Side-chain replacements in a nanobody against a Pirellulales carboxypeptidase regulatory-like domain-containing protein

Target, possibly a single domain of this protein: MTLGCSGSGGAGVTGKVTYNGAPVEKGSIAFHPVASGTPFGAPVENGEFKAEKATPGKYRTLVRGMRTDAKPPTREEAGDGPLTPSLDYIAEDAAGNSQEVEIAGNGQTIEIAITGAAVK

Starting nanobody (VHH): QLQLVESGGGLVQAGGSLRLSCTASGFVDVMGWFRQGPGKEREFVASIIWFGGYAYYADSVKGRFTISRDNAKNTLYLQMNSLKSEDTAVYYCAARWLSLRSPSEDYEYWGKGTRVTVSS

Predicted starting complex, target first:
Amino acid sequence: MTLGCSGSGGAGVTGKVTYNGAPVEKGSIAFHPVASGTPFGAPVENGEFKAEKATPGKYRTLVRGMRTDAKPPTREEAGDGPLTPSLDYIAEDAAGNSQEVEIAGNGQTIEIAITGAAVK
Amino acid sequence: QLQLVESGGGLVQAGGSLRLSCTASGFVDVMGWFRQGPGKEREFVASIIWFGGYAYYADSVKGRFTISRDNAKNTLYLQMNSLKSEDTAVYYCAARWLSLRSPSEDYEYWGKGTRVTVSS
């Protein structure tokens, strides 16, 4: 818990994330403070996310996506589970990614539309 | 600040097993375990990414340790089997966002550590 939580609304942020017009089925979103504050984030599932207890401020969003047409084994199955970079199809610098957003701390809903290279 | 709290360390005989836990105060993309043995530098043990459950292990622990993550509880686990005296160390939970382009030594958040002692 940070000492900077005083006076914040404490409500979460929900939203939708698309890539080339399609929902990001599985991935993550991170909110990195532009000035000072605590980063926060949430998993993205079926194009939706819910981040709890967002502190008001200006943030840069970063979205990552996982391809759903190929699924490597889980860590429980393999023990040495592989990470294949081809499963993460959203570039950090894709249009619509790494954008600044204002978080009001009042339970707002946001939409993030990212465009980039065709998913293979 | 994201807070990481380790538990589960203790004294165990060689060949035994131990399970470490690390509870995070919020969501983060990557969590991992590092360790520092007596007179040694801190070294990577294992890491896991939230989506897909992809796990990575140091060669010295492959096949003996299993990293896992319960995203609903923001809790990271390390199941350590077939323990050896060289596994004696303070084990640190660490976390980072994927938006960082840094190597593993650039983890942003660190726990205070939990001591594991393997007696022969």

The site lay across target strands carrying G27, S28, A30, H32, F40 to P43, R64 and M66, bordered by residues including P72, L83, L87 and E92. The binder met it with all three of its variable loops, CDR1 to CDR3. Numbering is sequential along each chain and follows no antibody scheme.

All structures and binding outcomes were computed predictions, and none was measured experimentally. Each variant was made from the best design so far, called the parent, and compared with it. Replaced residues always belong to the binder, and their contact partners to the target.

(1) Y54->F/L98->V changed a CDR2 tyrosine that lay against target P72, L83 and L87, and a CDR3 leucine that rested on R64. The variant ranked about level with the parent, which was kept. The binder adopted a different pose, with F54 against target K26, G27, P43 and M66, and V98 against H32. Two conservative replacements thus rearranged the modelled interface without evident benefit.

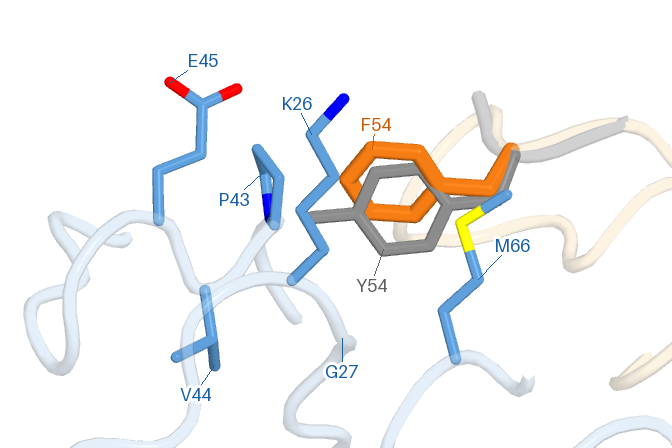
Y54->F near target K26, G27, P43 and M66, with the parent overlaid on the new pose, the old side chain gray, the new one orange and target residues blue. In every panel, a dashed line is a polar contact in that particular model; a bond that most other predictions lack is treated as absent in the text.

(2) A55->L enlarged a CDR2 residue that had no consistent target contact. Predicted binding was essentially unchanged, and the leucine was not carried forward. The pose shifted, but L55 also found no partner, probably leaving its added hydrophobic surface unused.

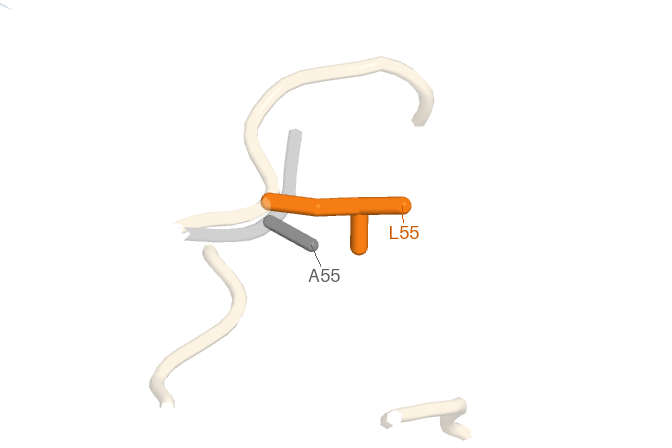
A55->L, with no target residue near enough to be drawn.

(3) F27->V/F51->T removed two aromatic rings: F27 in CDR1 covered target S28, G41, A42 and P43, while F51 in CDR2 lay against R64 and M66. This variant scored far below the parent. It could not be placed reliably on the target. Short, branched side chains may have covered the strands poorly, although the two effects could not be separated.

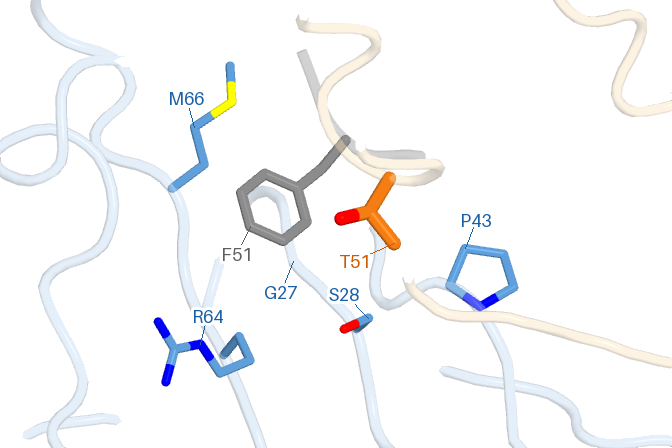
F51->T on the parent's pose, near target G27, S28, P43, R64 and M66.

(4) D29->Y/G53->Q/Y54->M altered an aspartate hydrogen-bonded to target S28, a glycine without a regular partner, and the tyrosine against P72, L83 and L87. Predicted binding was much weaker. No dependable pose emerged, so the cause was uncertain, but losing both a short polar contact and an aromatic surface could have contributed.

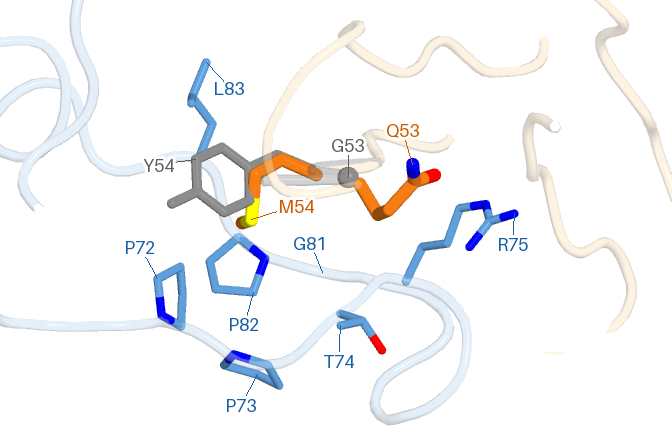
Y54->M and G53->Q on the parent's pose, near target P72, R75, P82 and L83.

(5) In F27->L/G52->L, leucines took the place of the ring over target S28 and G41 to P43 and of a glycine that grazed M66. The variant ranked far lower than the parent, and its position on the target was unresolved. Leucine may have been a poor substitute for a flat ring, or a side chain at position 52 may have strained the CDR2 turn.

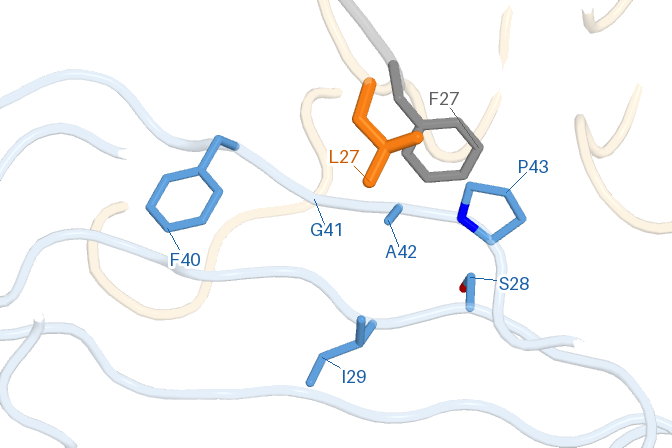
F27->L on the parent's pose, near target S28 and F40 to P43.

(6) F27->I/F51->Y/Y54->F changed three aromatic residues, which contacted target S28 and G41 to P43, R64 and M66, and P72, L83 and L87, respectively. It scored below the parent and gave no trustworthy pose. Only position 27 lost its ring, making it a plausible cause, but the hydroxyl changes at 51 and 54 could also have mattered.

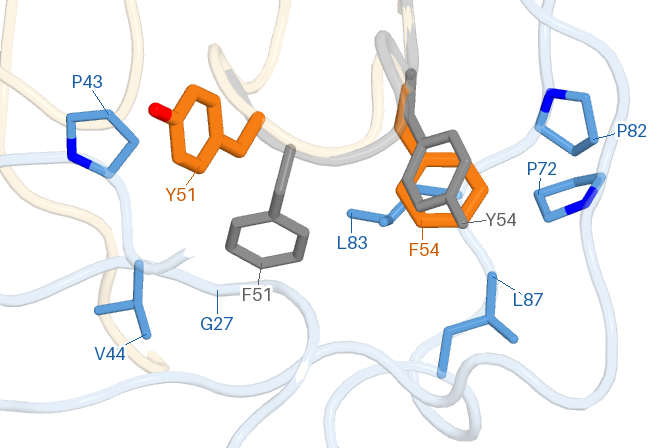
F51->Y and Y54->F on the parent's pose, near target G27, P43, P72, L83 and L87.

(7) F51->W/Y56->R/Y109->T enlarged the ring beside target R64 and M66 and replaced two tyrosines that lightly touched L83 and P39, respectively. Predicted binding was weaker, and the new contacts could not be assigned. Crowding by the tryptophan was one possible explanation, and the added positive charge another.

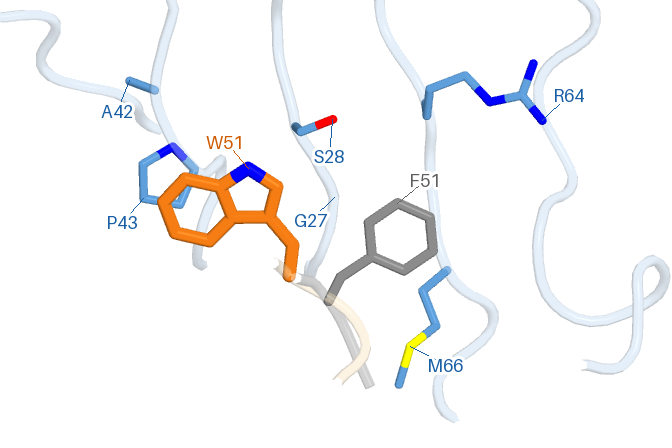
F51->W on the parent's pose, near target S28, P43, R64 and M66.

(8) S99->L/R101->Y replaced two polar CDR3 residues. S99 had hydrogen-bonded to target H32 and lain against H32 and L62, while R101 had formed a salt bridge with E92. The variant ranked lower, with no well-defined pose. Leucine has no hydroxyl and tyrosine no positive charge, so the loss of either polar interaction may have been responsible.

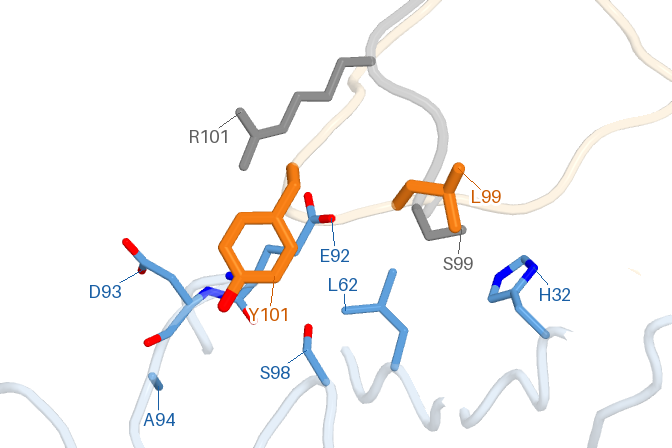
S99->L and R101->Y on the parent's pose, near target H32, L62 and E92.

(9) D29->F changed only the CDR1 aspartate that hydrogen-bonded to target S28. This single replacement was enough to weaken predicted binding and leave the pose uncertain. A bulky nonpolar ring probably suited the polar surroundings of target S28 and R64 poorly, consistent with the result for tyrosine in variant 4.

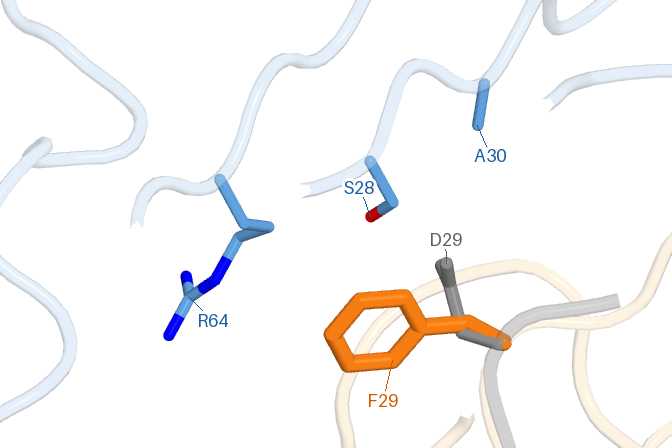
D29->F on the parent's pose, near target S28, A30 and R64.

(10) L100->R, still made on the starting design, put a charge at a CDR3 position with no persistent target contact. The variant scored above the parent and replaced it. The pose shifted, and R100 lay against target V119. The longer, more polar side chain may have reached surface that leucine did not, while tolerating exposure to water better.

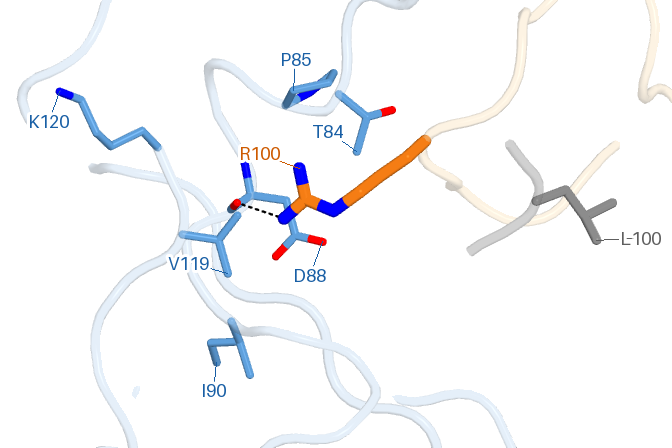
L100->R with the parent overlaid on the new pose, near target D88, I90, V119 and K120.

(11) R101->P replaced an arginine that, in the new parent, no longer held a steady contact with the target. It ranked lower. The pose moved and P101 likewise had no partner, so direct contacts did not explain the result. Proline may have restricted the CDR3 backbone unfavorably.

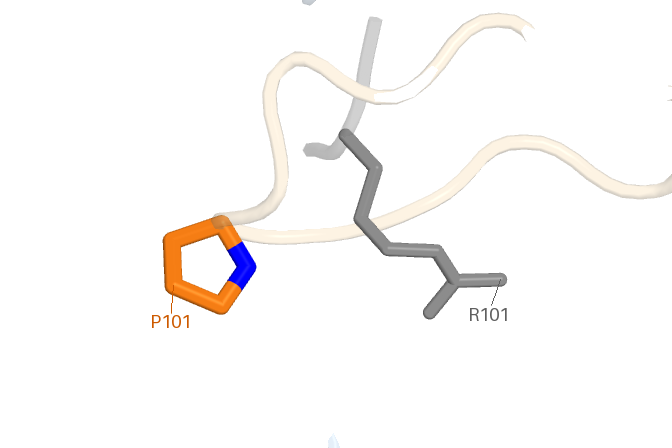
R101->P, with no target residue close enough to be shown.

(12) Y54->F/W97->V changed the tyrosine now lying against target P72 and P73, and the CDR3 tryptophan spanning A30, H32, P39 and F40. Predicted binding was weaker than the parent's. In a different pose, F54 met target K26, G27 and M66, while V97 made no lasting contact. Because Y54->F had been tolerated in variant 1, loss of the broad tryptophan ring was the likelier cause, though it was not tested alone.

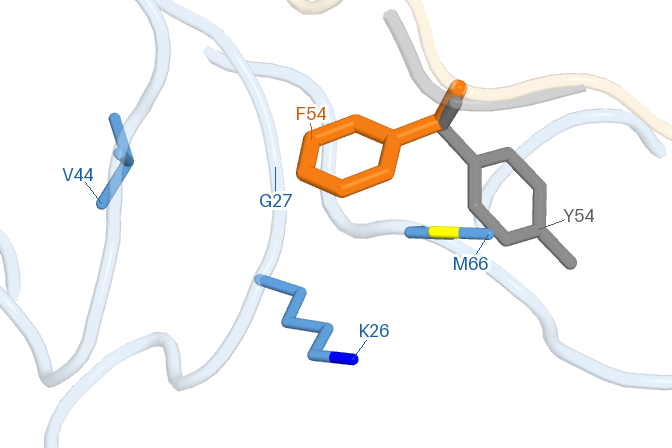
Y54->F with the parent overlaid on the new pose, near target K26, G27, V44 and M66.

(13) S99->T/R100->G altered a serine that now only brushed target R64, and the arginine against V119. The pair scored below the parent. T99 kept the marginal contact with R64, and G100 only skimmed target P82, T84 and P85. The arginine's packing had apparently been lost without compensation, although branching at position 99 may also have been unfavorable.

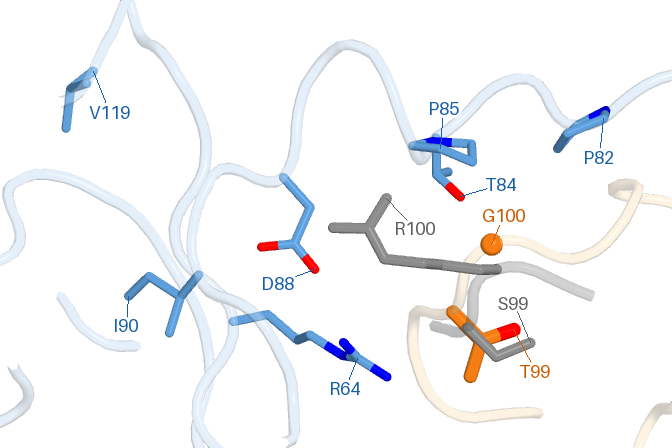
R100->G and S99->T near target R64, P82, T84, P85 and V119.

(14) F27->I/Y54->N removed the rings that covered target S28 and G41 to P43, and P72 and P73. The variant ranked far lower, and no reliable complex was obtained. Valine, leucine and isoleucine at position 27 had all accompanied losses, suggesting a preference for a flat ring over the small target residues G41 and A42.

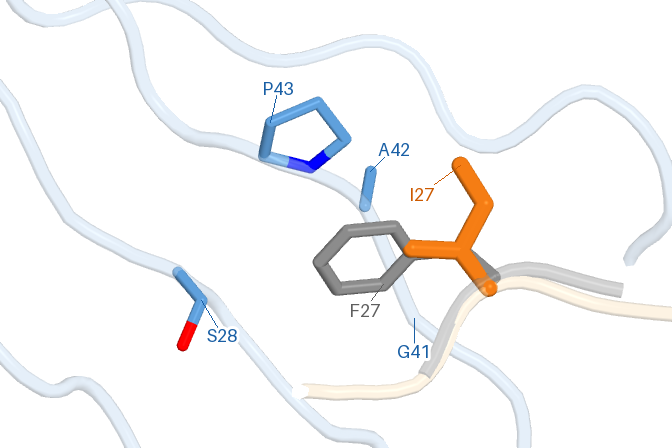
F27->I on the parent's pose, near target S28, G41, A42 and P43.

(15) F27->D/Y56->D placed aspartates at the same CDR1 position and at a tyrosine that now rested on target R75. Predicted binding was far weaker, with no credible pose. A charge against the largely nonpolar G41 to P43 patch was probably costly, and any attraction between binder D56 and target R75 did not make up the loss.

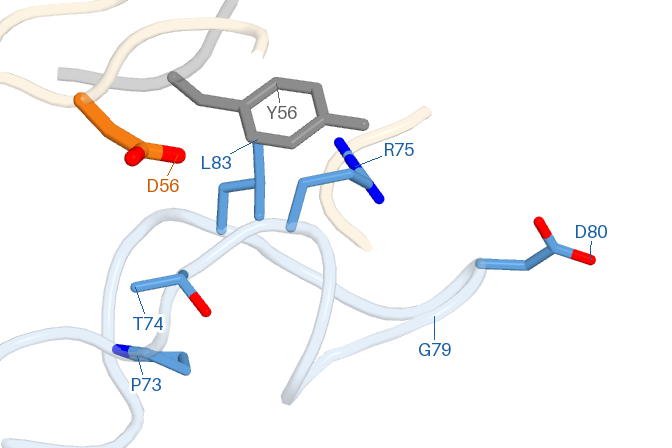
Y56->D near target P73, R75, D80 and L83.

(16) D29->E/W50->S/R100->G involved all three loops. D29 had hydrogen-bonded to target S28, and R100 had touched V119. W50 had hydrogen-bonded to the backbone of target G27 and covered G27, P43 and E45. The variant ranked higher and became the parent. In a shifted pose, E29 kept the hydrogen bond, packed against S28 and added a salt bridge to R64. S50 made only slight contact with S28, the G100 backbone hydrogen-bonded to E92, and binder Y54 gained contact with target L87. Glutamate's extra reach and the new backbone bond may have outweighed the lost contacts, but no single replacement could be credited.

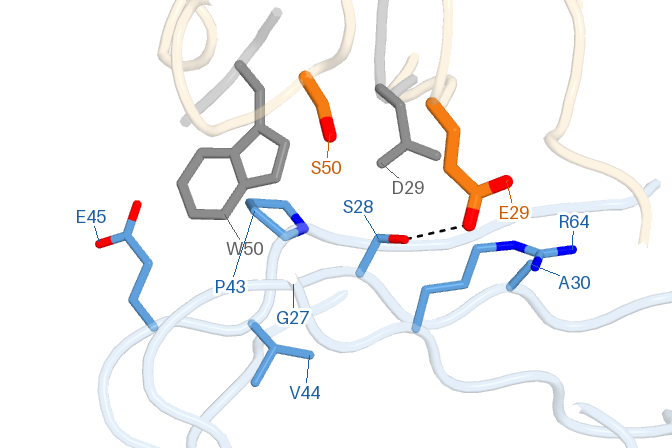
W50->S and D29->E near target G27, S28, P43, E45 and R64.

(17) S50->V/G100->Q changed the serine at the edge of target S28 and the glycine whose backbone bonded to E92. Predicted binding was stronger, and both replacements were carried forward. The pose shifted again, leaving V50 without a steady partner. Q100 retained the backbone bond, packed against E92, and added hydrogen bonds to target D88 and the backbones of I90 and E92. An amide can both donate and accept hydrogen bonds, which probably suited this loop, although a contribution from valine was not excluded.

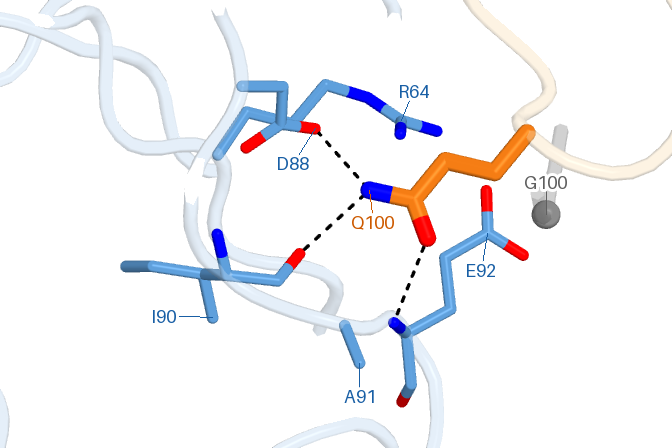
G100->Q near target R64, D88, I90, A91 and E92.

(18) I49->M/F51->I exchanged two hydrophobic CDR2 residues, the first against target M66 and T84 and the second against G27, S28 and M66. The variant scored about the same as the parent, which was retained. M49 kept the same partners, I51 contacted target K26, G27, P43 and M66, and binder Y54 lost a contact with M66. One nonpolar arrangement seemed to serve about as well as the other.

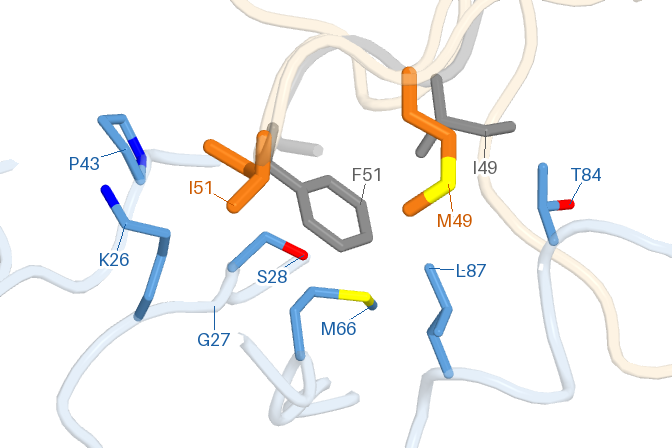
F51->I and I49->M near target K26, G27, P43, M66 and T84.

The best design overall was variant 17, which differed from the start by D29->E/W50->V/L100->Q. It ranked far higher than the starting nanobody, and its interface was predicted with confidence.

Final sequence: QLQLVESGGGLVQAGGSLRLSCTASGFVEVMGWFRQGPGKEREFVASIIVFGGYAYYADSVKGRFTISRDNAKNTLYLQMNSLKSEDTAVYYCAARWLSQRSPSEDYEYWGKGTRVTVSS

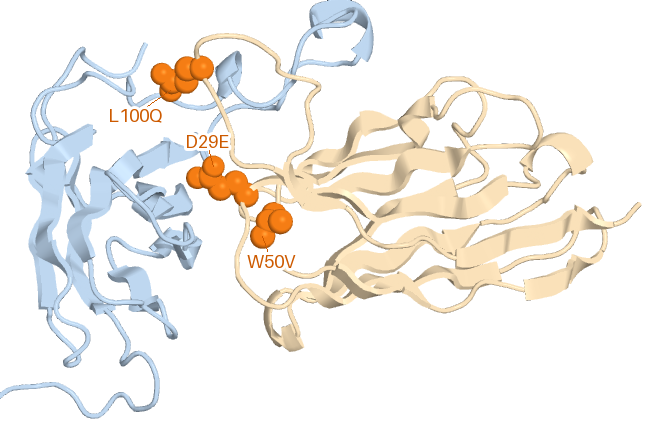
The final complex, with the target pale blue, the binder pale orange and the side chains that differ from the start shown as orange spheres.

Against this target, the predictions favored aromatic cover over the strands: binder F27 on target S28 and G41 to P43, and binder W97 on A30, H32, P39 and F40. Every variant lacking either ring ranked lower, although each also carried other replacements. Beside these rings, the favored polar residues were a glutamate at position 29, long enough to reach target S28 and R64, and a glutamine at 100, hydrogen-bonding to the loop from D88 to E92. Binder L98 added packing and a backbone hydrogen bond to target R64.

In CDR2, hydrophobic or aromatic side chains at 49, 51, 54 and 56 covered the region around target M66, P72, L83, T84 and L87. There was some latitude here, since methionine at 49 with isoleucine at 51 was tolerated, and position 50 did not need tryptophan. The predictions argued against an aromatic residue at 29 and proline at 101. Less directly, through combined replacements, they also disfavored threonine, tyrosine or tryptophan at 51, loss of the rings at 54 or 56, and larger side chains at 52 or 99.